# Fitting a helical minibinder to a LuxR family regulator

The target, a LuxR family two-component transcriptional regulator, poses a problem of mixed chemistry. Its site combines nonpolar helix faces with loops that expose backbone amides and carbonyls. A binder must cover the greasy surfaces while leaving the polar groups with hydrogen-bond partners, either its own or water.

Target sequence: MEQPVRVIIADDHEAVRSGVAAILGADDGIEVVAEAENGFDALAACHRERPDVALIDLRMPGTDGVWATERITAETATRVLVLTTYDSGDLIASALAAGAHGYLLKSTGGSDLIDAVHHVAADRHVLDPAVAGSVIAGFAAAQRASSAGGSGGPGGAGSGPGSPAGLADLTPRERQVLELLVAGMSNQQIADELHIGLTTVKTHVGSLYAKSGAGSRVQLAALGASAI

Starting binder, a three-helix design of 85 residues: SRHRDLEDIQQAQTVLIQYITIILEMQRGGRAQSLSPEDRQILRFFRRNLRALARRLSRNPLRRGRQFYRAVRALIRFIESMLRQ

Co-folded model of the target and the binder:
């Protein structure tokens, strides 16, 4: 008997939490183990309950959902699935930088929400294309504003844990896995592409994390793109 | 095949999250007047992968395939504008 996916729900609106909990509760493969009204309580619930997935609203008072996403991602193995409104584009961009694994609109239908929880628990990314479009549109607007506003001081890209130097000494199989990971393939897609077992891919991905010191799959992809 | 079509959609979700996040990190380090040579190399690699995925998505018969095709194409255009600076 497979264990249910354990989930927490963090949103400051009781009606949203109750609605989401009802949708998820209709699926025997999901168990809602806690609810939170703010980011601080969401983080505390993740430490206490060690859920597989945290559904996080980005617009919570006191401590925002971006802060919670960053802390949950950094301090636990819990994967964050953002539920958001269409008009949260700048917060979505910040949540991407904080390492959220999935992004859905609050208007997402019940069966799509259930499916997304299972995908995120299985280490697959989930992204509503409207959310992607909103973030990309924001890039263009910010670029135009930056061009008109003049220059800032020099900045570096991508500060975080890890170093490309750790990826200089890879086995041939690790290099193949890294290249496919940077191309956006899931572990299962990598396994299929290389004709090896999923467990074997997970082992290679673990080795890549260890060698690079990356703190997330996205950071590993960034370091890999530099080192290839 | 339908299996490949679904896998391309999954790949699109992953690559959009990965590449958008990395681009955001490039911009958070400062609004420099020009990209570093390393950043330009990364963006050219992203563009190559996105173009290959877009070609597959353009032939994807699923409604979600068309939605992701448009998003991937938008990201390609943005990367191209970054590289021109």
């Amino acid at each position: 008997m497979e264990q249910p996916v354990r989930v927490i729900i963090a949103d400051d609106h009781e009606a949203v939490r109750s609605g989401v909990a009802a949708i998820l509760g209709a699926d025997d493969g999901i168990e809602v183990v806690a609810e939170a009204e703010n980011g601080f309580d969401a983080l505390a619930a993740c430490h206490r309950e060690r859920p597989d997935v945290a559904l996080i609203d980005l617009r919570m008072p006191g401590t925002d959902g971006v802060w919670a996403t960053e802390r949950i991602t950094a301090e636990t193995a819990t994967r964050v699935l953002v539920l958001t409104t269409y008009d949260s584009g700048d917060l979505i961009a910040s949540a991407l930088a904080a390492g959220a694994h999935g992004y859905l609109l609050k208007s997402t239908g019940g069966s799509d929400l259930i499916d997304a929880v299972h995908h995120v628990a299985a280490d697959r990314h989930v992204l509503d294309p409207a959310v992607a479009g909103s973030v990309i549109a924001g890039f263009a607007a910010a670029q135009r504003a930056s061009s008109a506003g003049g220059s800032g001081g020099p900045g570096g890209a991508g500060s975080g844990p890890g170093s490309p130097a750790g990826l200089a000494d890879l086995t041939p199989r690790e290099r193949q896995v890294l290249e496919l990971l940077v191309a956006g393939m899931s572990n299962q897609q990598i396994a299929d592409e290389l004709h090896i077992g999923l467990t074997t891919v997970k082992t290679h991905v673990g080795s890549l994390y260890a060698k690079s010191g990356a703190g997330s799959r996205v950071q590993l992809a960034a370091l890999g793109a530099s080192a290839i | 095949s339908r299996h490949r079509d679904l896998e391309d959609i999954q790949q699109a979700q992953t690559v959009l999250i990965q590449y958008i996040t990395i681009i955001l990190e490039m911009q958070r380090g400062g609004r420099a007047q020009s990209l570093s040579p390393e950043d330009r190399q990364i963006l050219r690699f992203f563009r190559r992968n996105l173009r290959a995925l877009a070609r597959r998505l353009s032939r994807n018969p699923l409604r979600r395939g068309r939605q992701f095709y448009r998003a991937v194409r938008a990201l390609i255009r943005f990367i191209e504008s970054m590289l021109r600076q």

All structures and outcomes here are computed predictions, and binding has not been measured. Each trial alters the best design so far and is compared with it.

## Helix 1 and the target segment around His125

Trial 1 combines T14Y and Q41R. Binder Thr14 rests against target His125 and Gly184, while binder Gln41, on helix 2, only grazes target Ser226 and Ile228. The pair is predicted to be damaging and is dropped. The variant cannot be placed reliably on the target. Tyrosine may be too bulky for the space threonine occupies, but the two changes cannot be judged separately.

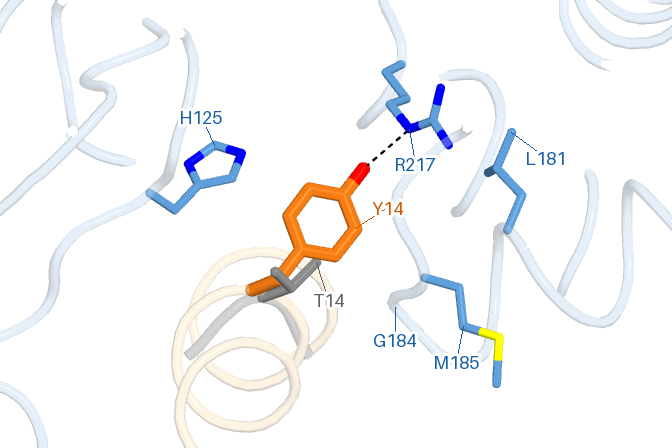
T14Y beside target His125, Gly184 and Met185, with the old side chain gray, the new one orange and target residues blue. Here and below, any dashes link polar atoms that lie close in one sampled model; some don't hold up in repeat predictions, and the text doesn't count them.

Trial 2 pairs Q13Y with F78Y. Binder Gln13 touches target Leu127 and hydrogen-bonds to its backbone, and binder Phe78, on helix 3, covers target Phe139, Ala140 and Gln143. The result is a predicted loss, so the starting design stays. No dependable bound arrangement emerges. Losing the glutamine's hydrogen bond is one possible cause, though the added hydroxyl at position 78 could also matter.

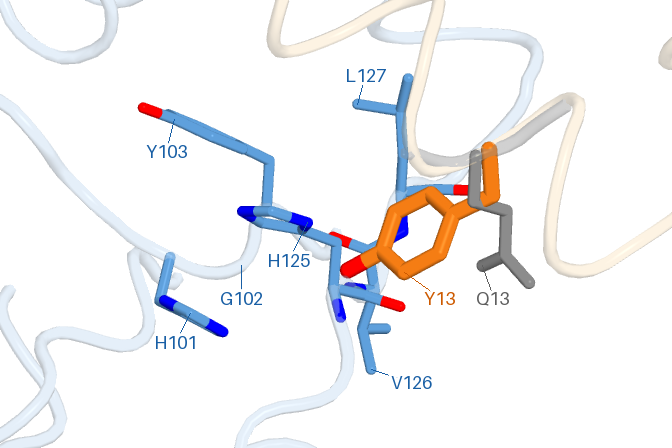
Q13Y, overlaid on the earlier design's pose, near target His125, Val126 and Leu127.

Trial 3 makes I17H. Binder Ile17 sits among target Leu96, Tyr103, His125 and Leu127. The change is predicted to be tolerated, with no advantage, and is not kept. Histidine still touches target Leu96 and His125, and it hydrogen-bonds to the latter and to the backbone of target Ala100. These bonds may offset the packing that the binder loses, notably around target Leu127.

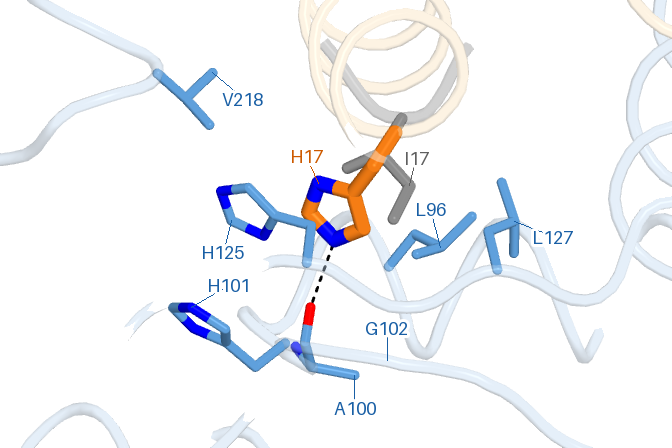
I17H among target Leu96, Ala100, His125 and Leu127.

## Helices 1 and 2 against the target's C-terminal region

Trial 4 introduces F45V on helix 2, where binder Phe45 leans on target Val182 and Ala225. A large predicted gain follows, and Val45 is carried forward. Valine retains the Ala225 contact, and binder Phe46 now reaches that target residue too. Plausibly, the ring at position 45 crowds this surface, and a smaller side chain lets the helix settle.

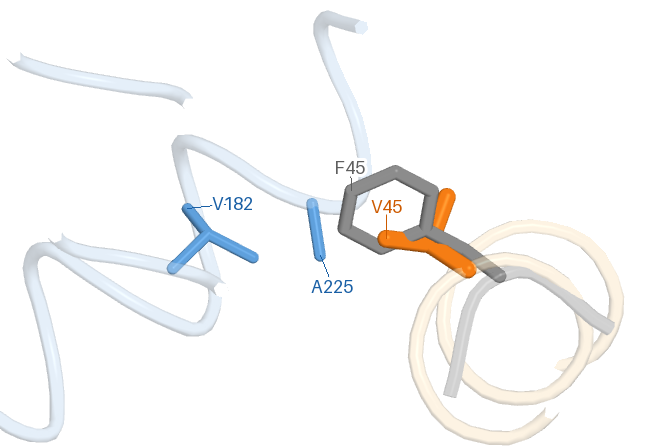
F45V facing target Val182 and Ala225.

In trial 5 the change is Q18K. Binder Gln18, on helix 1, lightly brushes target Leu181, Val182, Gly184, Arg217, Val218 and Ala221. Lysine is predicted to be severely damaging and is discarded. It lies against target His125 with its positive charge near target Arg217, and binder Gln11 loses contact with target Met185. Repulsion between like charges is the likely cost.

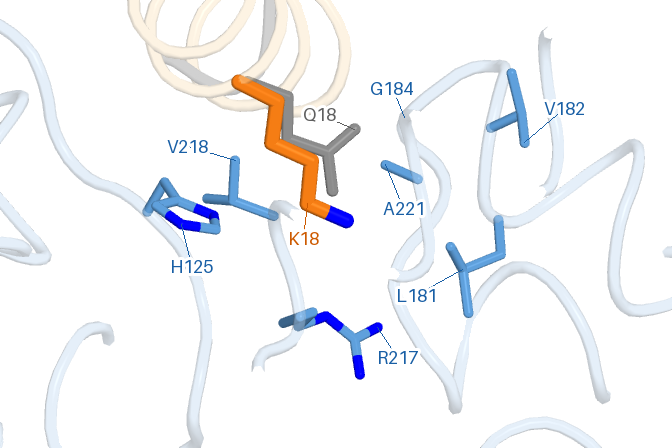
Q18K with target His125, Leu181 and Arg217.

Trial 6 tests V15A, at a helix 1 valine that makes only glancing contact with target Ala183 and Gly184. This is predicted to be advantageous, and Ala15 joins the best design so far. Alanine touches the same residues just as lightly. Elsewhere, binder Gln18 gains a hydrogen bond to the backbone of target Leu181, while binder Glu38 loses one to target Ser226. The benefit may be indirect, with less bulk letting a neighbour reach its partner.

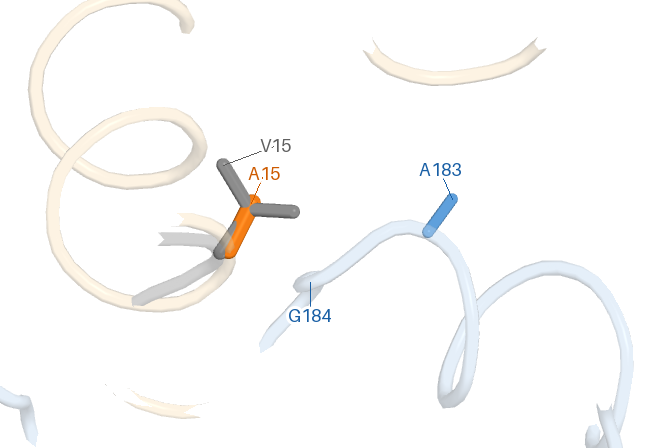
V15A next to target Ala183 and Gly184.

Trial 7 makes V45L, where binder Val45 contacts target Ala225. The predicted effect is neutral, and valine stays. Leucine meets the same alanine, while helix 1 gains some packing and loses hydrogen bonds from binder Thr14 and Gln18. Read with trial 4, this suggests that either branched aliphatic side chain fits better than phenylalanine.

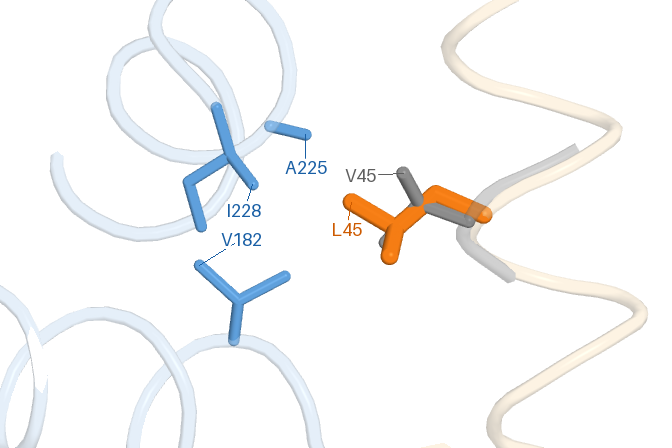
V45L near target Val182, Ala225 and Ile228.

## Helices 1 and 3 around target Leu127, Pro129 and Phe139

Trial 8 brings F68G to helix 3, where binder Phe68 lies against target Pro129. The predicted loss is large, so phenylalanine remains. Glycine scarcely reaches the proline, and binder Gln13 loses its hydrogen bond to the backbone of target Leu127. Aromatic rings pack well against proline, so removing this one probably costs a useful contact. Glycine may also loosen the helix.

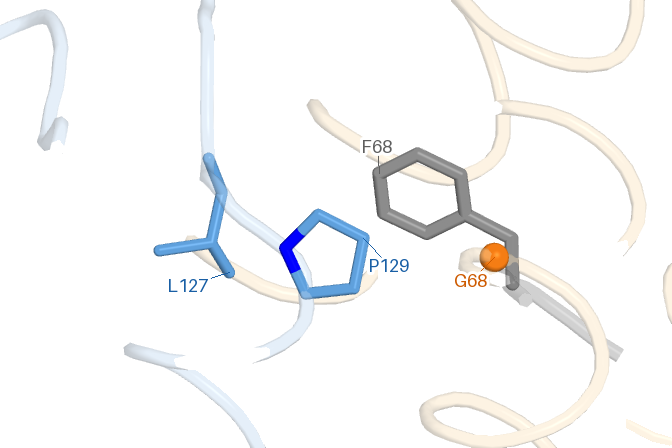
F68G beside target Leu127 and Pro129.

Trial 9 is L24V. Binder Leu24, on helix 1, touches target Ala93, Leu96 and Phe139. Valine is predicted to be tolerated but is not adopted. It keeps the contacts with target Ala93 and Phe139, and binder Ile20 picks up target Leu96 and Ala132. The neighbour appears to cover what the shorter side chain gives up.

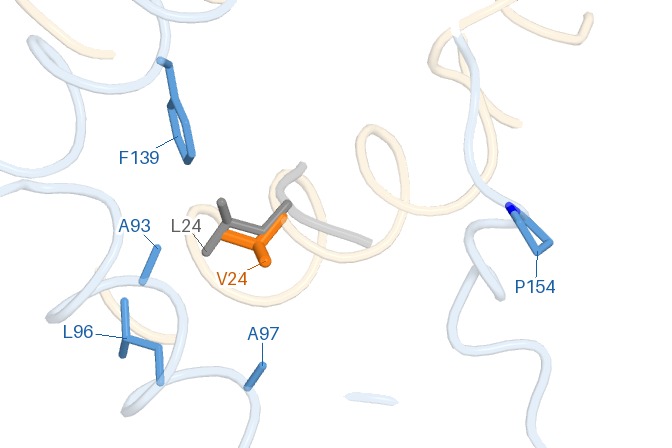
L24V with target Ala93, Leu96 and Phe139.

Trial 10 makes I17Y, with binder Ile17 now nestled against target Tyr103, His125 and Leu127. Neither gain nor loss is predicted, and isoleucine stays. Tyrosine contacts target Leu96, His125 and Val218 and hydrogen-bonds to the backbone of target Ala100. However, binder Gln10 and Thr14 lose their hydrogen bonds to target His125, so the new and lost interactions may cancel.

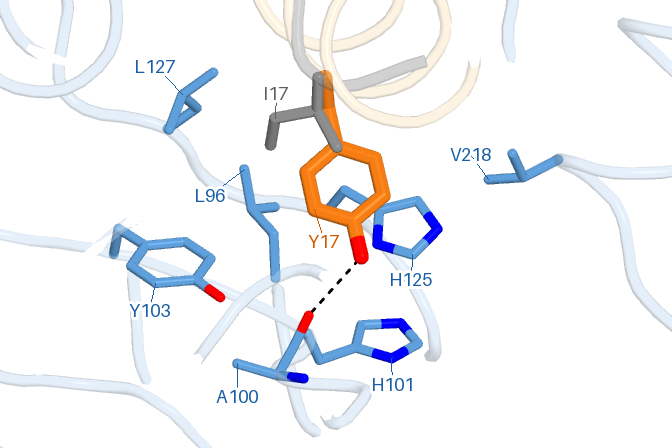
I17Y among target Leu96, Ala100, His125 and Val218.

Trial 11 tests F78Q, replacing the binder ring that spans target Phe139, Ala140 and Gln143. The change is predicted to be tolerated and is not carried forward. Glutamine still touches target Phe139 and hydrogen-bonds to target Gln143, which probably compensates for the reduced nonpolar contact.

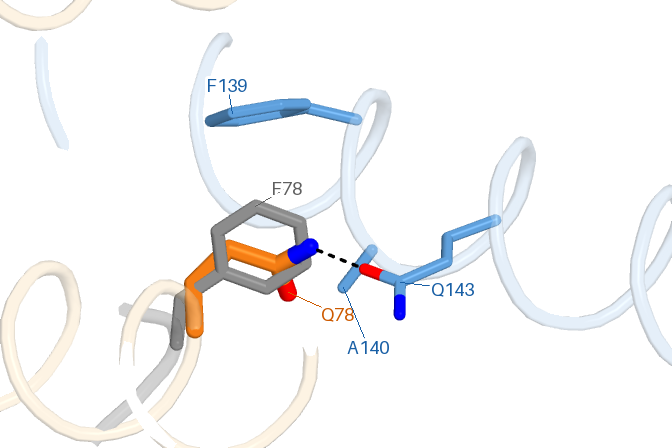
F78Q facing target Phe139, Ala140 and Gln143.

## The middle of helix 1 and its surroundings

Trial 12 joins Q13V and I17V. Binder Gln13 hydrogen-bonds to the backbone of target Leu127, and binder Ile17 touches target Tyr103, His125 and Leu127. Together the changes are predicted to be highly damaging, and both are dropped. The variant's placement is too uncertain for contacts to be read. Valine lacks a hydrogen-bonding side chain, is shorter than either original residue and forms helices less readily, any of which might contribute.

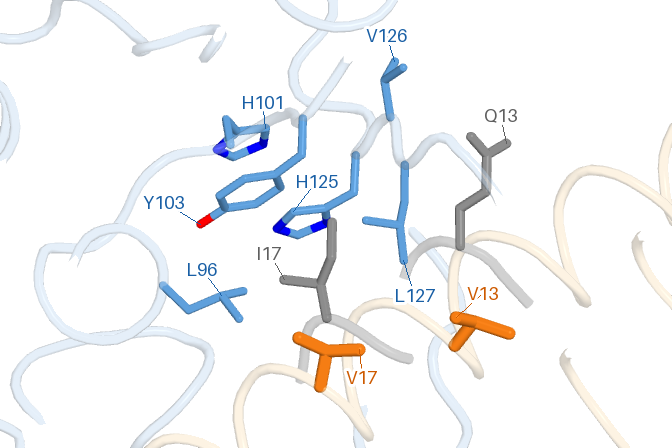
Q13V and I17V, overlaid on the earlier design's pose, near target Tyr103, His125 and Leu127.

Trial 13 combines Q18N and F68Q. Binder Gln18 hydrogen-bonds to the backbone of target Leu181, and binder Phe68 covers target Pro129. This pair brings a large predicted loss and is set aside. The shorter asparagine loses that bond and only skims target His125, Val218 and Ala221. Binder Gln68 still meets the proline and hydrogen-bonds to the backbone of target Leu127. The shortened amide, the missing ring or both could be responsible.

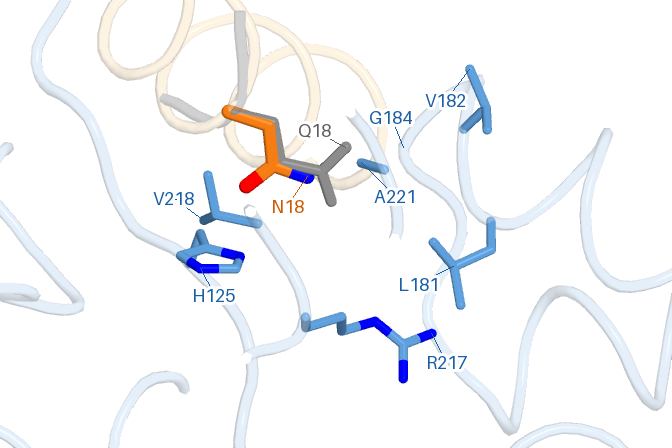
Q18N with target His125, Leu181, Val218 and Ala221.

Trial 14 pairs I20M with A32L. Binder Ile20 touches target Ile136 and Phe139, whereas binder Ala32, in a loop, has no consistent partner on the target. The combination is predicted to be advantageous, and both changes are kept. Methionine holds the old contacts and adds target Leu96, Leu127, Ala132 and Val135. Binder Leu32 meets target Gln143, and binder Gln27 gains hydrogen bonds to target Gln143 and the Phe139 backbone. Flexible methionine may fill this nonpolar patch more fully, but neither change is tested alone.

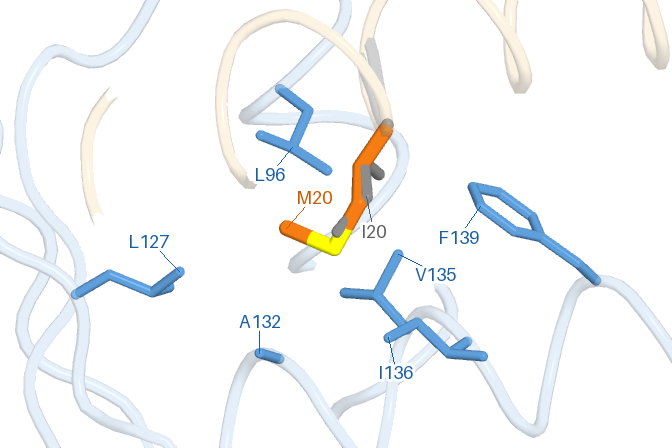
I20M among target Leu96, Leu127, Ala132, Val135, Ile136 and Phe139.

Trial 15 makes I17Q, where binder Ile17 still contacts target Tyr103, His125 and Leu127. A large loss is predicted, and isoleucine is retained. Glutamine hydrogen-bonds to the backbones of target Ala100 and His101 and keeps the Tyr103 and His125 contacts. Both it and binder Phe68 lose touch with target Leu127, and binder Thr14 loses its bond to target His125. Since histidine and tyrosine are tolerated, polarity alone is an unlikely explanation. Their rings may supply packing that a flexible amide, costly to strip of water, cannot.

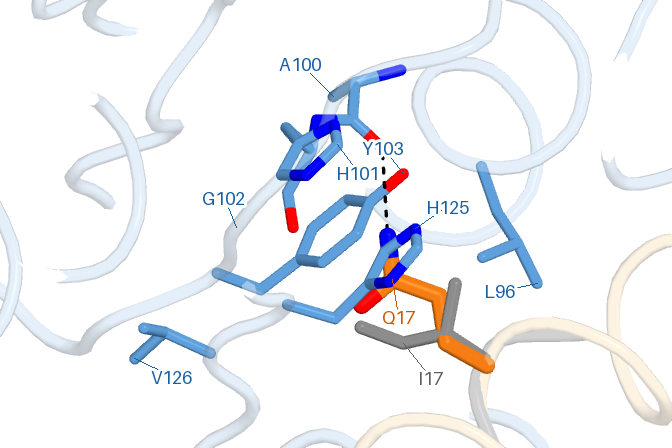
I17Q near target Ala100, His101, Tyr103 and His125.

## The whole interface

The best design overall comes from trial 14 and carries V15A, I20M, A32L and F45V. It shows a large predicted gain over the start, and its interface is modelled with confidence.

Final sequence: SRHRDLEDIQQAQTALIQYMTIILEMQRGGRLQSLSPEDRQILRVFRRNLRALARRLSRNPLRRGRQFYRAVRALIRFIESMLRQ

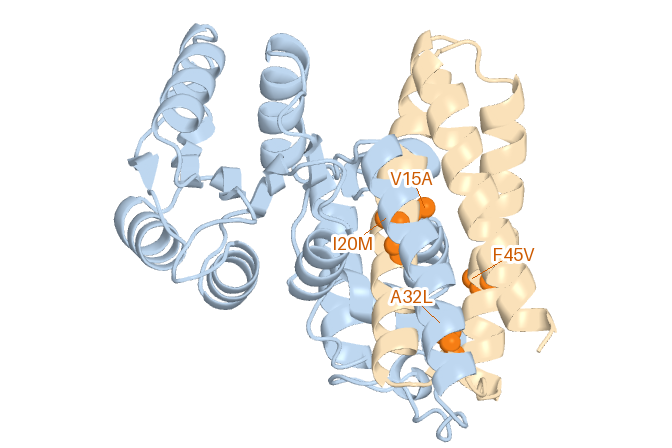
The final complex, with the target pale blue, the binder pale orange and the side chains changed by V15A, I20M, A32L and F45V as orange spheres.

The predictions favor a binder whose first helix carries most of the interface. Its nonpolar centre uses isoleucine at position 17, where histidine or tyrosine also serves, and Met20, supported only in combination with Leu32. Alongside these, binder Gln10, Gln11, Gln13, Gln18 and Tyr19 hydrogen-bond to the target backbone. On the other helices, the predictions favor Phe68 against target Pro129 and valine or leucine at position 45 against target Ala225. Small alanine suits binder position 15, while position 24 accepts valine and position 78 accepts glutamine.

The single changes argue against phenylalanine at binder position 45, glutamine at 17, glycine at 68 and a positive charge at 18, near target Arg217. Paired changes suggest, less directly, that a binder should also avoid replacing Gln13, enlarging Thr14 or shortening Gln18.